# A nanobody interface on a putative quinol monooxygenase

The surface that this nanobody covers on its target, a putative quinol monooxygenase from Vitreimonas, combines helical segments, loops and short stretches of strand. Every structure and binding outcome described here comes from a predictive model, and none from an experiment.

Target sequence: MVWEVLREPHPSKSAHSAAVCLVVRAEARNGAEERVGKLLREFAYQVRNDELGCDSYVVTRLMGADGHFAAHARFVDFTAFRAHGETEHLESLLDRLTPLLASPFSMEIYFEL

Starting binder: QVQLVESGGGLVQAGGSLRLSCAASGSTFSILYMGWYRQAPGKQRDFLAVITADGNPSYADSVKGRFTISRDNAKNTAYLQMNSLKVEDTAVYYCAAKDEDDPATKYWGQGTQVTVSS

Folding the sequences together gives this model.
Amino acid sequence: MVWEVLREPHPSKSAHSAAVCLVVRAEARNGAEERVGKLLREFAYQVRNDELGCDSYVVTRLMGADGHFAAHARFVDFTAFRAHGETEHLESLLDRLTPLLASPFSMEIYFEL
Amino acid sequence: QVQLVESGGGLVQAGGSLRLSCAASGSTFSILYMGWYRQAPGKQRDFLAVITADGNPSYADSVKGRFTISRDNAKNTAYLQMNSLKVEDTAVYYCAAKDEDDPATKYWGQGTQVTVSS
């Protein structure tokens, strides 16, 4: 699970100074589009205000497809990104969000060049 | 337990500058990520800037180029230099601190008022 990667030691050293960028894609089940959108917006606000190491967290909806969402986030370094994976609010989001998704969400993790 | 005390707020004319200070006590300052937020009346609290324990700063787009965060580990203090101030920058400014190895807690100062007059 991509979520489990966030919770385990990463082979790259946490002292790596490069920012970490995250791209998440999620598809809501039919009829759950507004609930997924609301949960994601509330989560983005919580991350931006509670995680000092997250300097951007933007949730978007695919143009022309109400049930398809993306999140674009930037964490100031790998330590901040790992801390994100250990938050209670992420755990809570995943519990509430997973039953509303049509399929498992996808996540791609990048070091900023 | 970390205690944060902000200072340096006040009244300033638009186009002016202020430097806010945040003195930290009660923990090892050098491992803390330090940050600044602000809240205008009736609005949600906004992230402004963060500086990592290693001294790497990052900024919200709304303040890039005008605000500079810095830290002095010898004085256990973080700073926010605010230049080219606008009336829209009027708010209570809060210092925040976090040990990124402790996901459960984040520390807040009591806030300092900044008022920008035209």

Residues are numbered sequentially along each chain, without an antibody numbering scheme. Substitutions are always in the binder, and each variant is built on and compared with the incumbent, the best design so far.

## The surface around target Leu52, Asp55 and Val76

The first variant combines Y33N and T52Q. Binder Tyr33, in CDR1, rests on target Leu52, Val76 and Asp77 and hydrogen-bonds to Asp77, while binder Thr52, in CDR2, lies against Val76. The predicted verdict on binding is much worse, with no reliable placement of the binder. Losing the aromatic ring is a plausible cause, but the two changes cannot be separated.

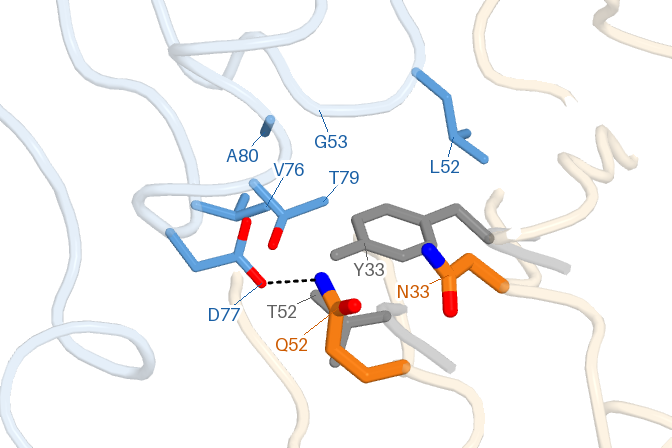
Y33N and T52Q near target Leu52, Val76 and Asp77, with old side chains gray, new ones orange and target residues blue. In every panel, a dashed line is a polar contact in that particular model; the text goes by what most predictions agree on, which may be fewer bonds.

P103K replaces a CDR3 proline that grazes target Ala83 and Glu86. What it does, in the model, is reduce binding sharply and leave the complex ill defined. So light a contact explains little, although proline's rigidity may help shape the loop.

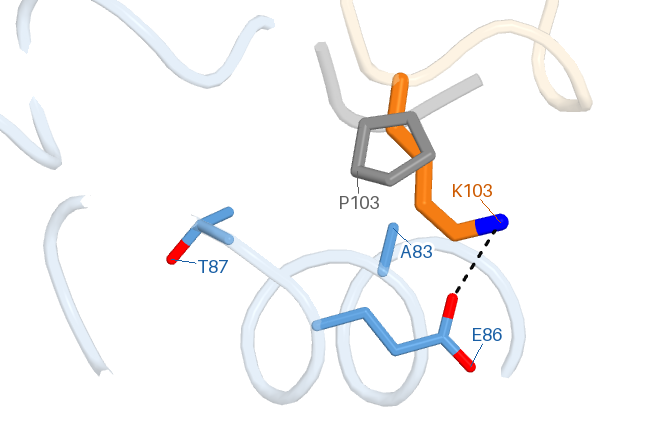
P103K beside target Ala83, Glu86 and Thr87.

Y33N is next paired with A97M, removing the tyrosine's contacts and enlarging a CDR3 alanine that brushes target Leu52. The pair is expected to weaken the complex greatly. No dependable arrangement emerges, and either change could be responsible.

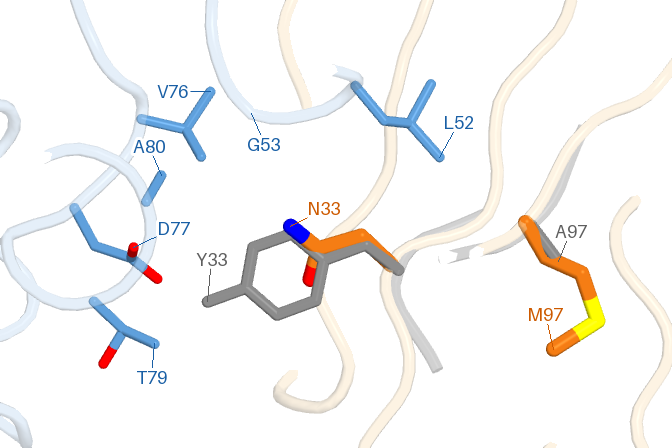
Y33N and A97M laid onto the incumbent's pose, near target Leu52, Val76 and Asp77.

A96L alters the neighboring alanine, also in faint contact with target Leu52. Predicted binding is greatly diminished, and the binder's position becomes uncertain. Leucine could in principle pack against leucine, but there may be too little room.

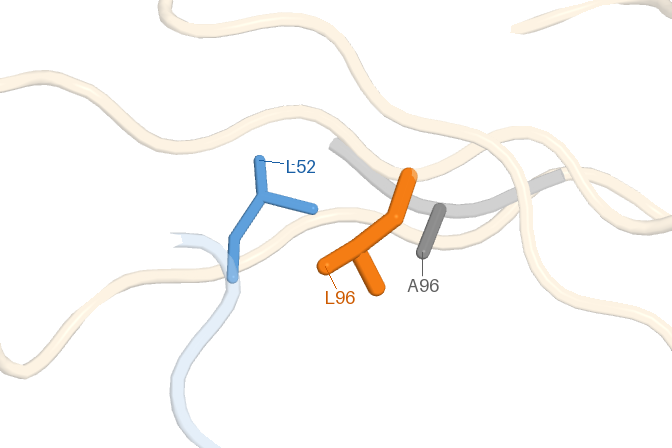
A96L beside target Leu52.

S58I replaces a CDR2 serine that lies against target Asp55 and hydrogen-bonds to both it and Arg74. The predicted effect is much weaker binding, with no convincing complex. Isoleucine has no hydroxyl, and its hydrocarbon bulk probably suits this charged patch poorly.

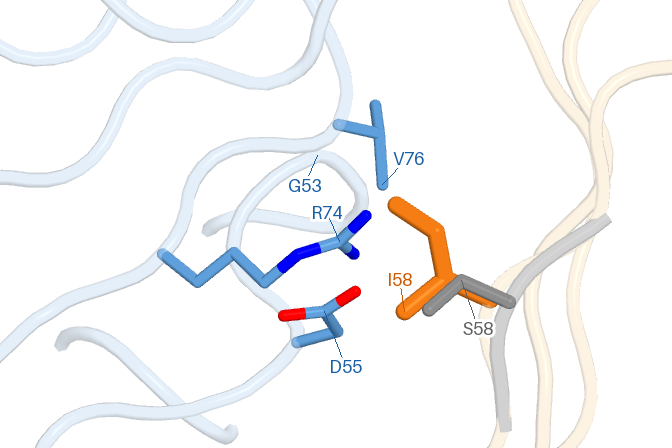
S58I laid onto the incumbent's pose, near target Asp55 and Arg74.

G35R and A97E change two small binder residues at the margin of target Leu52. Binding is expected to be far weaker, and the model cannot settle on a pose. Large, charged groups may be hard to accommodate beside a nonpolar side chain, though neither is tested alone.

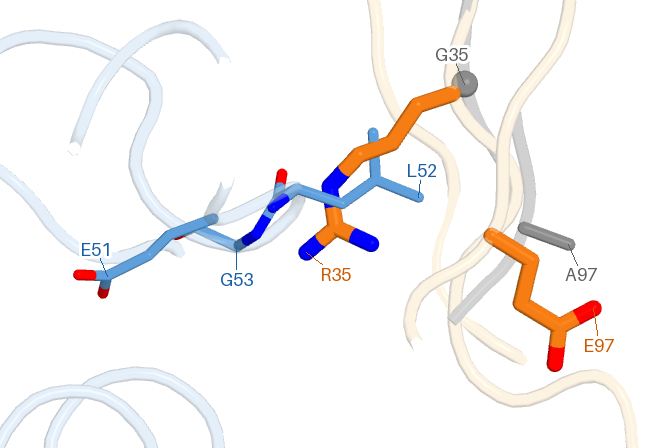
G35R and A97E laid onto the incumbent's pose, near target Glu51, Leu52 and Gly53.

## The target backbone from Asn49 to Gly53

M34F and K106N are introduced together. Binder Met34 scarcely reaches target Leu52, whereas Lys106, in CDR3, hydrogen-bonds to the backbone of target Asn49 and lies against Asp50. The computed verdict is improved binding, and this variant becomes the incumbent.

Binder Phe34 remains peripheral, while Asn106 bonds to the backbone of target Asp50. Binder Tyr33 also gains packing on target Gly53 and Ala80 and a hydrogen bond to the Ala80 backbone. The shorter amide may permit closer seating, but credit belongs to the pair.

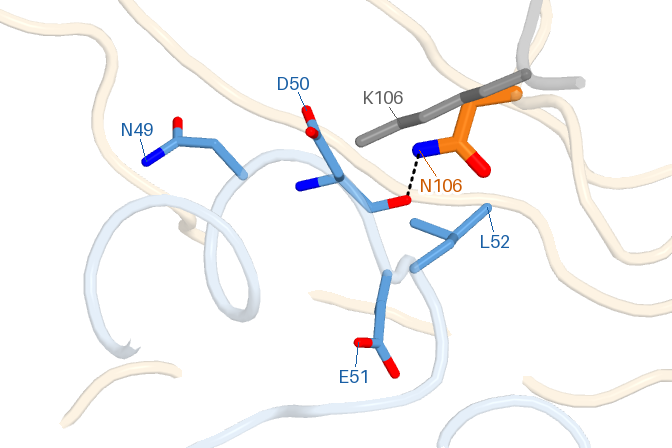
K106N beside target Asn49, Asp50, Glu51 and Leu52.

The next variant carries Y33S, V50I, A97G and K98S. Binder Tyr33 now spans target Leu52, Gly53, Val76, Asp77 and Ala80; Val50 presses on Leu52, and Ala97 and Lys98 just reach it. Together, the substitutions cut predicted binding severely and leave no trustworthy pose. Loss of the broad tyrosine contact is a reasonable suspect, unproven here.

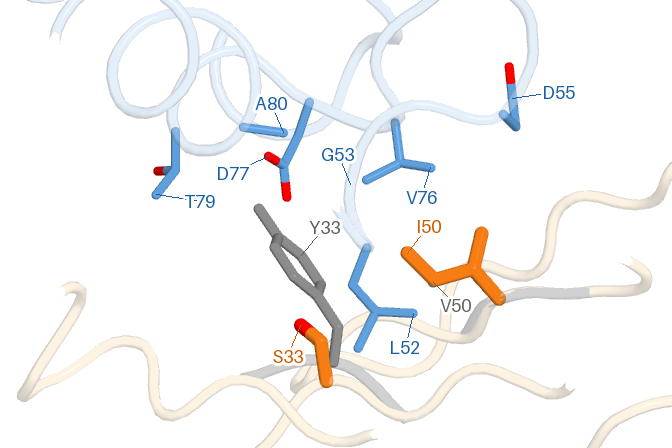
Y33S and V50I laid onto the incumbent's pose, near target Leu52, Val76 and Asp77.

## Target Ser17 and the flanks of Leu52

N56R lengthens a CDR2 residue that only skims target Ser17. It is expected to weaken this complex greatly, and the binder is not placed with confidence. The slight original contact does not explain the loss.

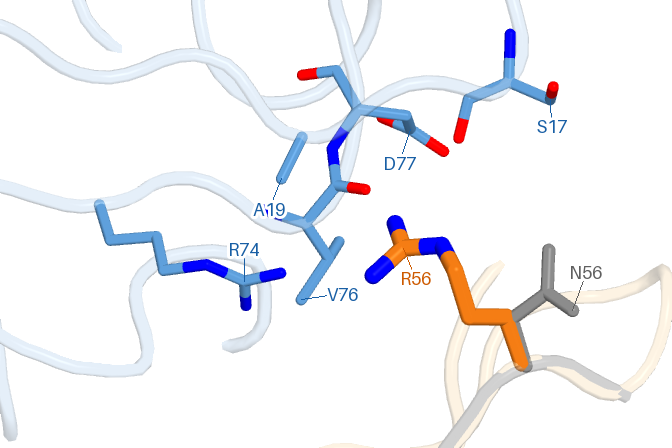
N56R laid onto the incumbent's pose, near target Ser17, Arg74 and Val76.

Y33I, V50I, S58D and A96L are examined together. They affect the tyrosine's contacts, the packing of binder Val50 and Ala96 on target Leu52, and the serine's bonds to target Asp55 and Arg74. Modelled binding is far lower, with no clear docking arrangement. S58I and A96L have already shown two of these positions to be sensitive, and the new aspartate may be repelled by target Asp55.

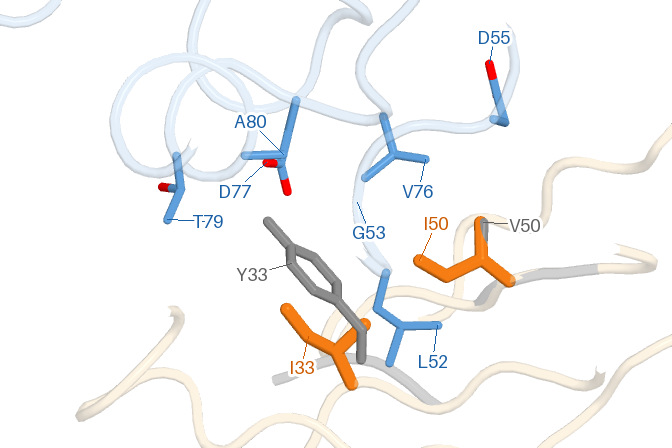
Y33I and V50I laid onto the incumbent's pose, near target Leu52, Asp55 and Val76.

Y33H changes only the tyrosine, which hydrogen-bonds to target Asp77 and the Ala80 backbone. The computed effect is that binding gets much weaker, and the pose is unresolved. Histidine is aromatic and can form hydrogen bonds, but is probably too short to provide the same reach and packing.

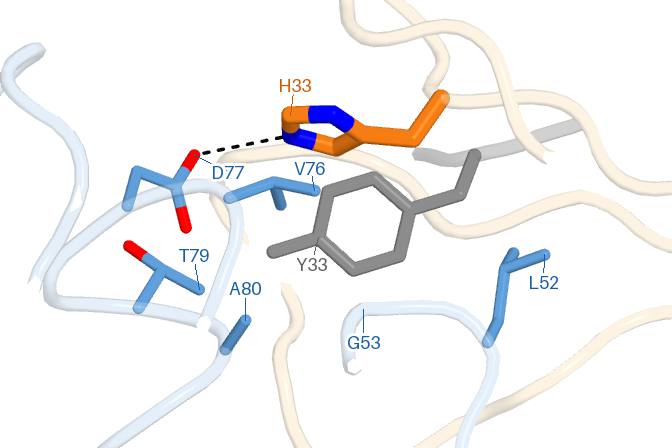
Y33H among target Leu52, Gly53, Val76, Asp77 and Ala80.

Y33L, G35K, N56D and S58P alter the tyrosine, the glycine near target Leu52, the asparagine near target Ser17 and the serine bonded to target Asp55. These substitutions are predicted to make binding far weaker, with no credible complex. Hydrogen-bonding groups disappear while charges and a backbone constraint arrive, so no single cause stands out.

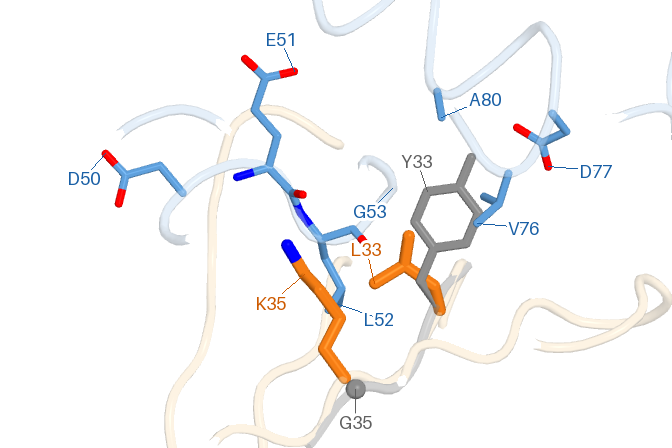
Y33L and G35K laid onto the incumbent's pose, near target Leu52, Val76 and Asp77.

Y33L with S58T changes the residues bonded to target Asp77 and Asp55, respectively. The predicted verdict is again much worse, and the binder's orientation is doubtful. Threonine retains a hydroxyl whereas leucine does not, which points toward position 33, although threonine's extra methyl could also interfere.

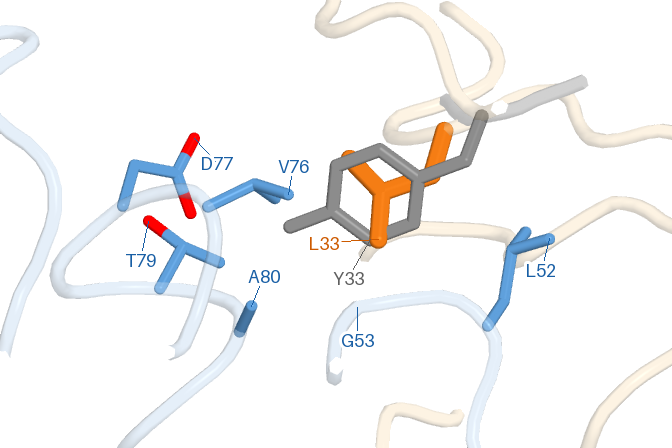
Y33L among target Leu52, Val76, Asp77 and Ala80.

G35I and A97T put branched side chains at two binder positions that lightly touch target Leu52. What they do is reduce computed binding steeply, leaving no secure pose. Since this uncharged pair fares poorly, as the charged pair did, crowding is a plausible common cause.

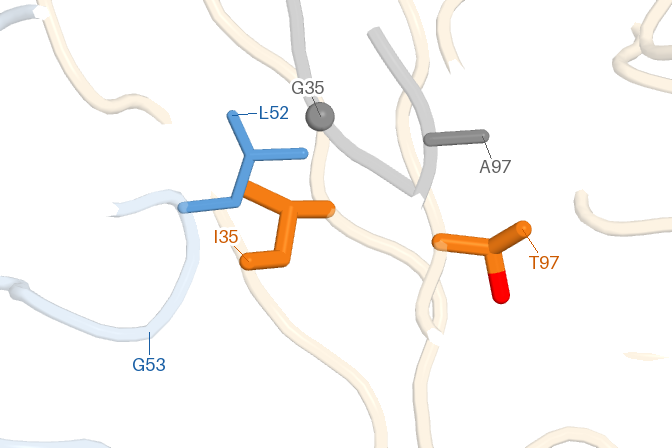
G35I and A97T beside target Leu52 and Gly53.

## The CDR2 and CDR3 edges and the CDR1 contact

F34M, A53L, N56R and D102S come together. Binder Phe34 grazes target Leu52 and Asn56 grazes target Ser17, while binder Ala53 and Asp102 have no persistent target contact. The combination is expected to strengthen the complex and becomes the incumbent, restoring the original Met34.

Binder Arg56 hydrogen-bonds to the backbones of target Ser17 and Val76, and Asn106 adds backbone partners along target Asn49, Asp50 and Leu52. The bonds from binder Arg45 to target Asn49 and from binder Ser58 to target Arg74 are lost. Met34 remains marginal, and Leu53 and Ser102 make no steady contact. Because N56R alone was strongly unfavorable, the arginine's fit appears to depend on one or more of its companions.

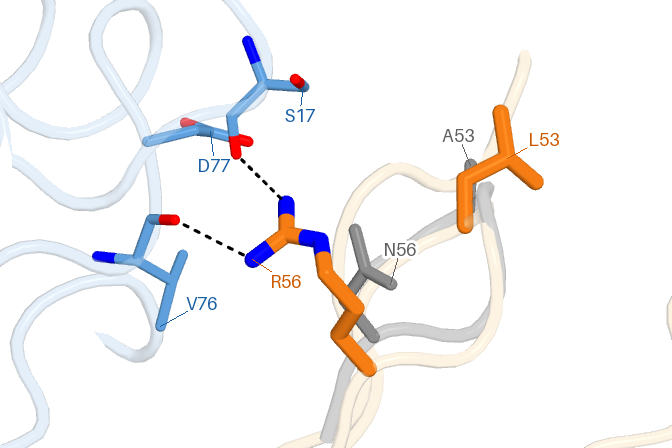
N56R and A53L with target Ser17, Val76 and Asp77.

K98S is now examined alone, shortening a CDR3 lysine that brushes target Leu52 and Ala83. Predicted binding is enhanced, and the substitution is carried forward. Ser98 has no lasting target contact, but binder Phe47 now packs on target Leu52, and binder Pro103 on target Thr79 and Ala83. Removing a long, charged side chain may let its neighbors settle closer.

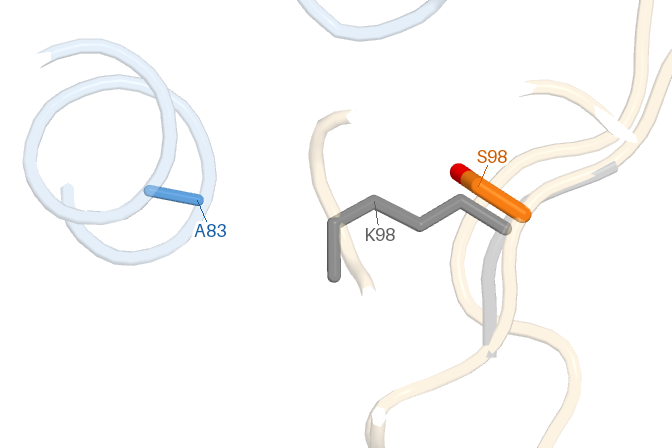
K98S near target Ala83.

Y33S alone removes the ring lying across target Leu52, Gly53, Val76, Asp77 and Ala80. The modelled effect is much weaker binding, so the incumbent stands. Ser33 keeps only the Leu52 contact, and binder Phe47, Pro103 and Ala104 each lose some packing. Binder Arg45 gains a hydrogen bond to target Asn49 and a salt bridge to Asp50, but binder Arg56 comes close to the like-charged target Arg74. A hydroxyl without the ring apparently cannot hold the same arrangement.

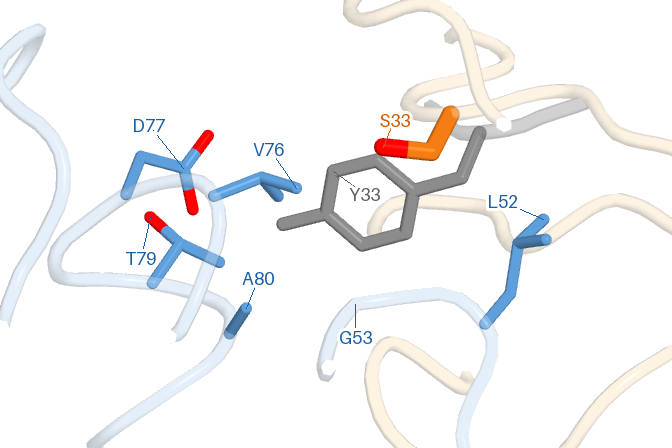
Y33S among target Leu52, Gly53, Val76, Asp77 and Ala80.

## The assembled interface

The best design is the variant that added K98S, differing from the start by A53L, N56R, K98S, D102S and K106N. Its interface is modelled with confidence, and its predicted binding is far better than that of the starting binder.

Final binder: QVQLVESGGGLVQAGGSLRLSCAASGSTFSILYMGWYRQAPGKQRDFLAVITLDGRPSYADSVKGRFTISRDNAKNTAYLQMNSLKVEDTAVYYCAASDEDSPATNYWGQGTQVTVSS

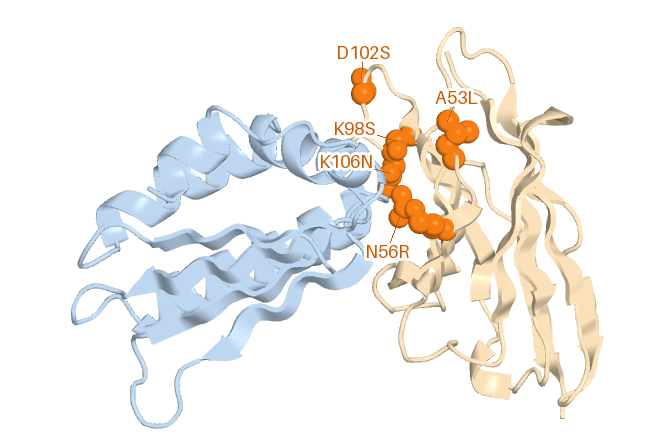
The whole final complex, with the target pale blue, the binder pale orange and side chains that differ from the start as orange spheres.

The predictions favor a binder that closely surrounds target Leu52, using Tyr33, Tyr37, Phe47, Val50 and Asn106. Position 33 calls for tyrosine, which joins broad packing to hydrogen bonds with target Asp77 and Ala80; every variant replacing it fares far worse. A small polar serine at binder position 58 suits target Asp55, and proline at 103 suits target Thr79 and Ala83. Asparagine at 106 and arginine at 56 supply hydrogen bonds to the target backbone, although both succeed only in combined substitutions. At position 98, serine is preferred to lysine.

The model disfavors bulk at binder position 96, isoleucine at 58, lysine at 103 and N56R without its accompanying changes. Enlarging positions 35 and 97 also appears unfavorable, though this is seen only in combinations. Near target Leu52, a light contact is a poor guide to whether there is room for a larger side chain.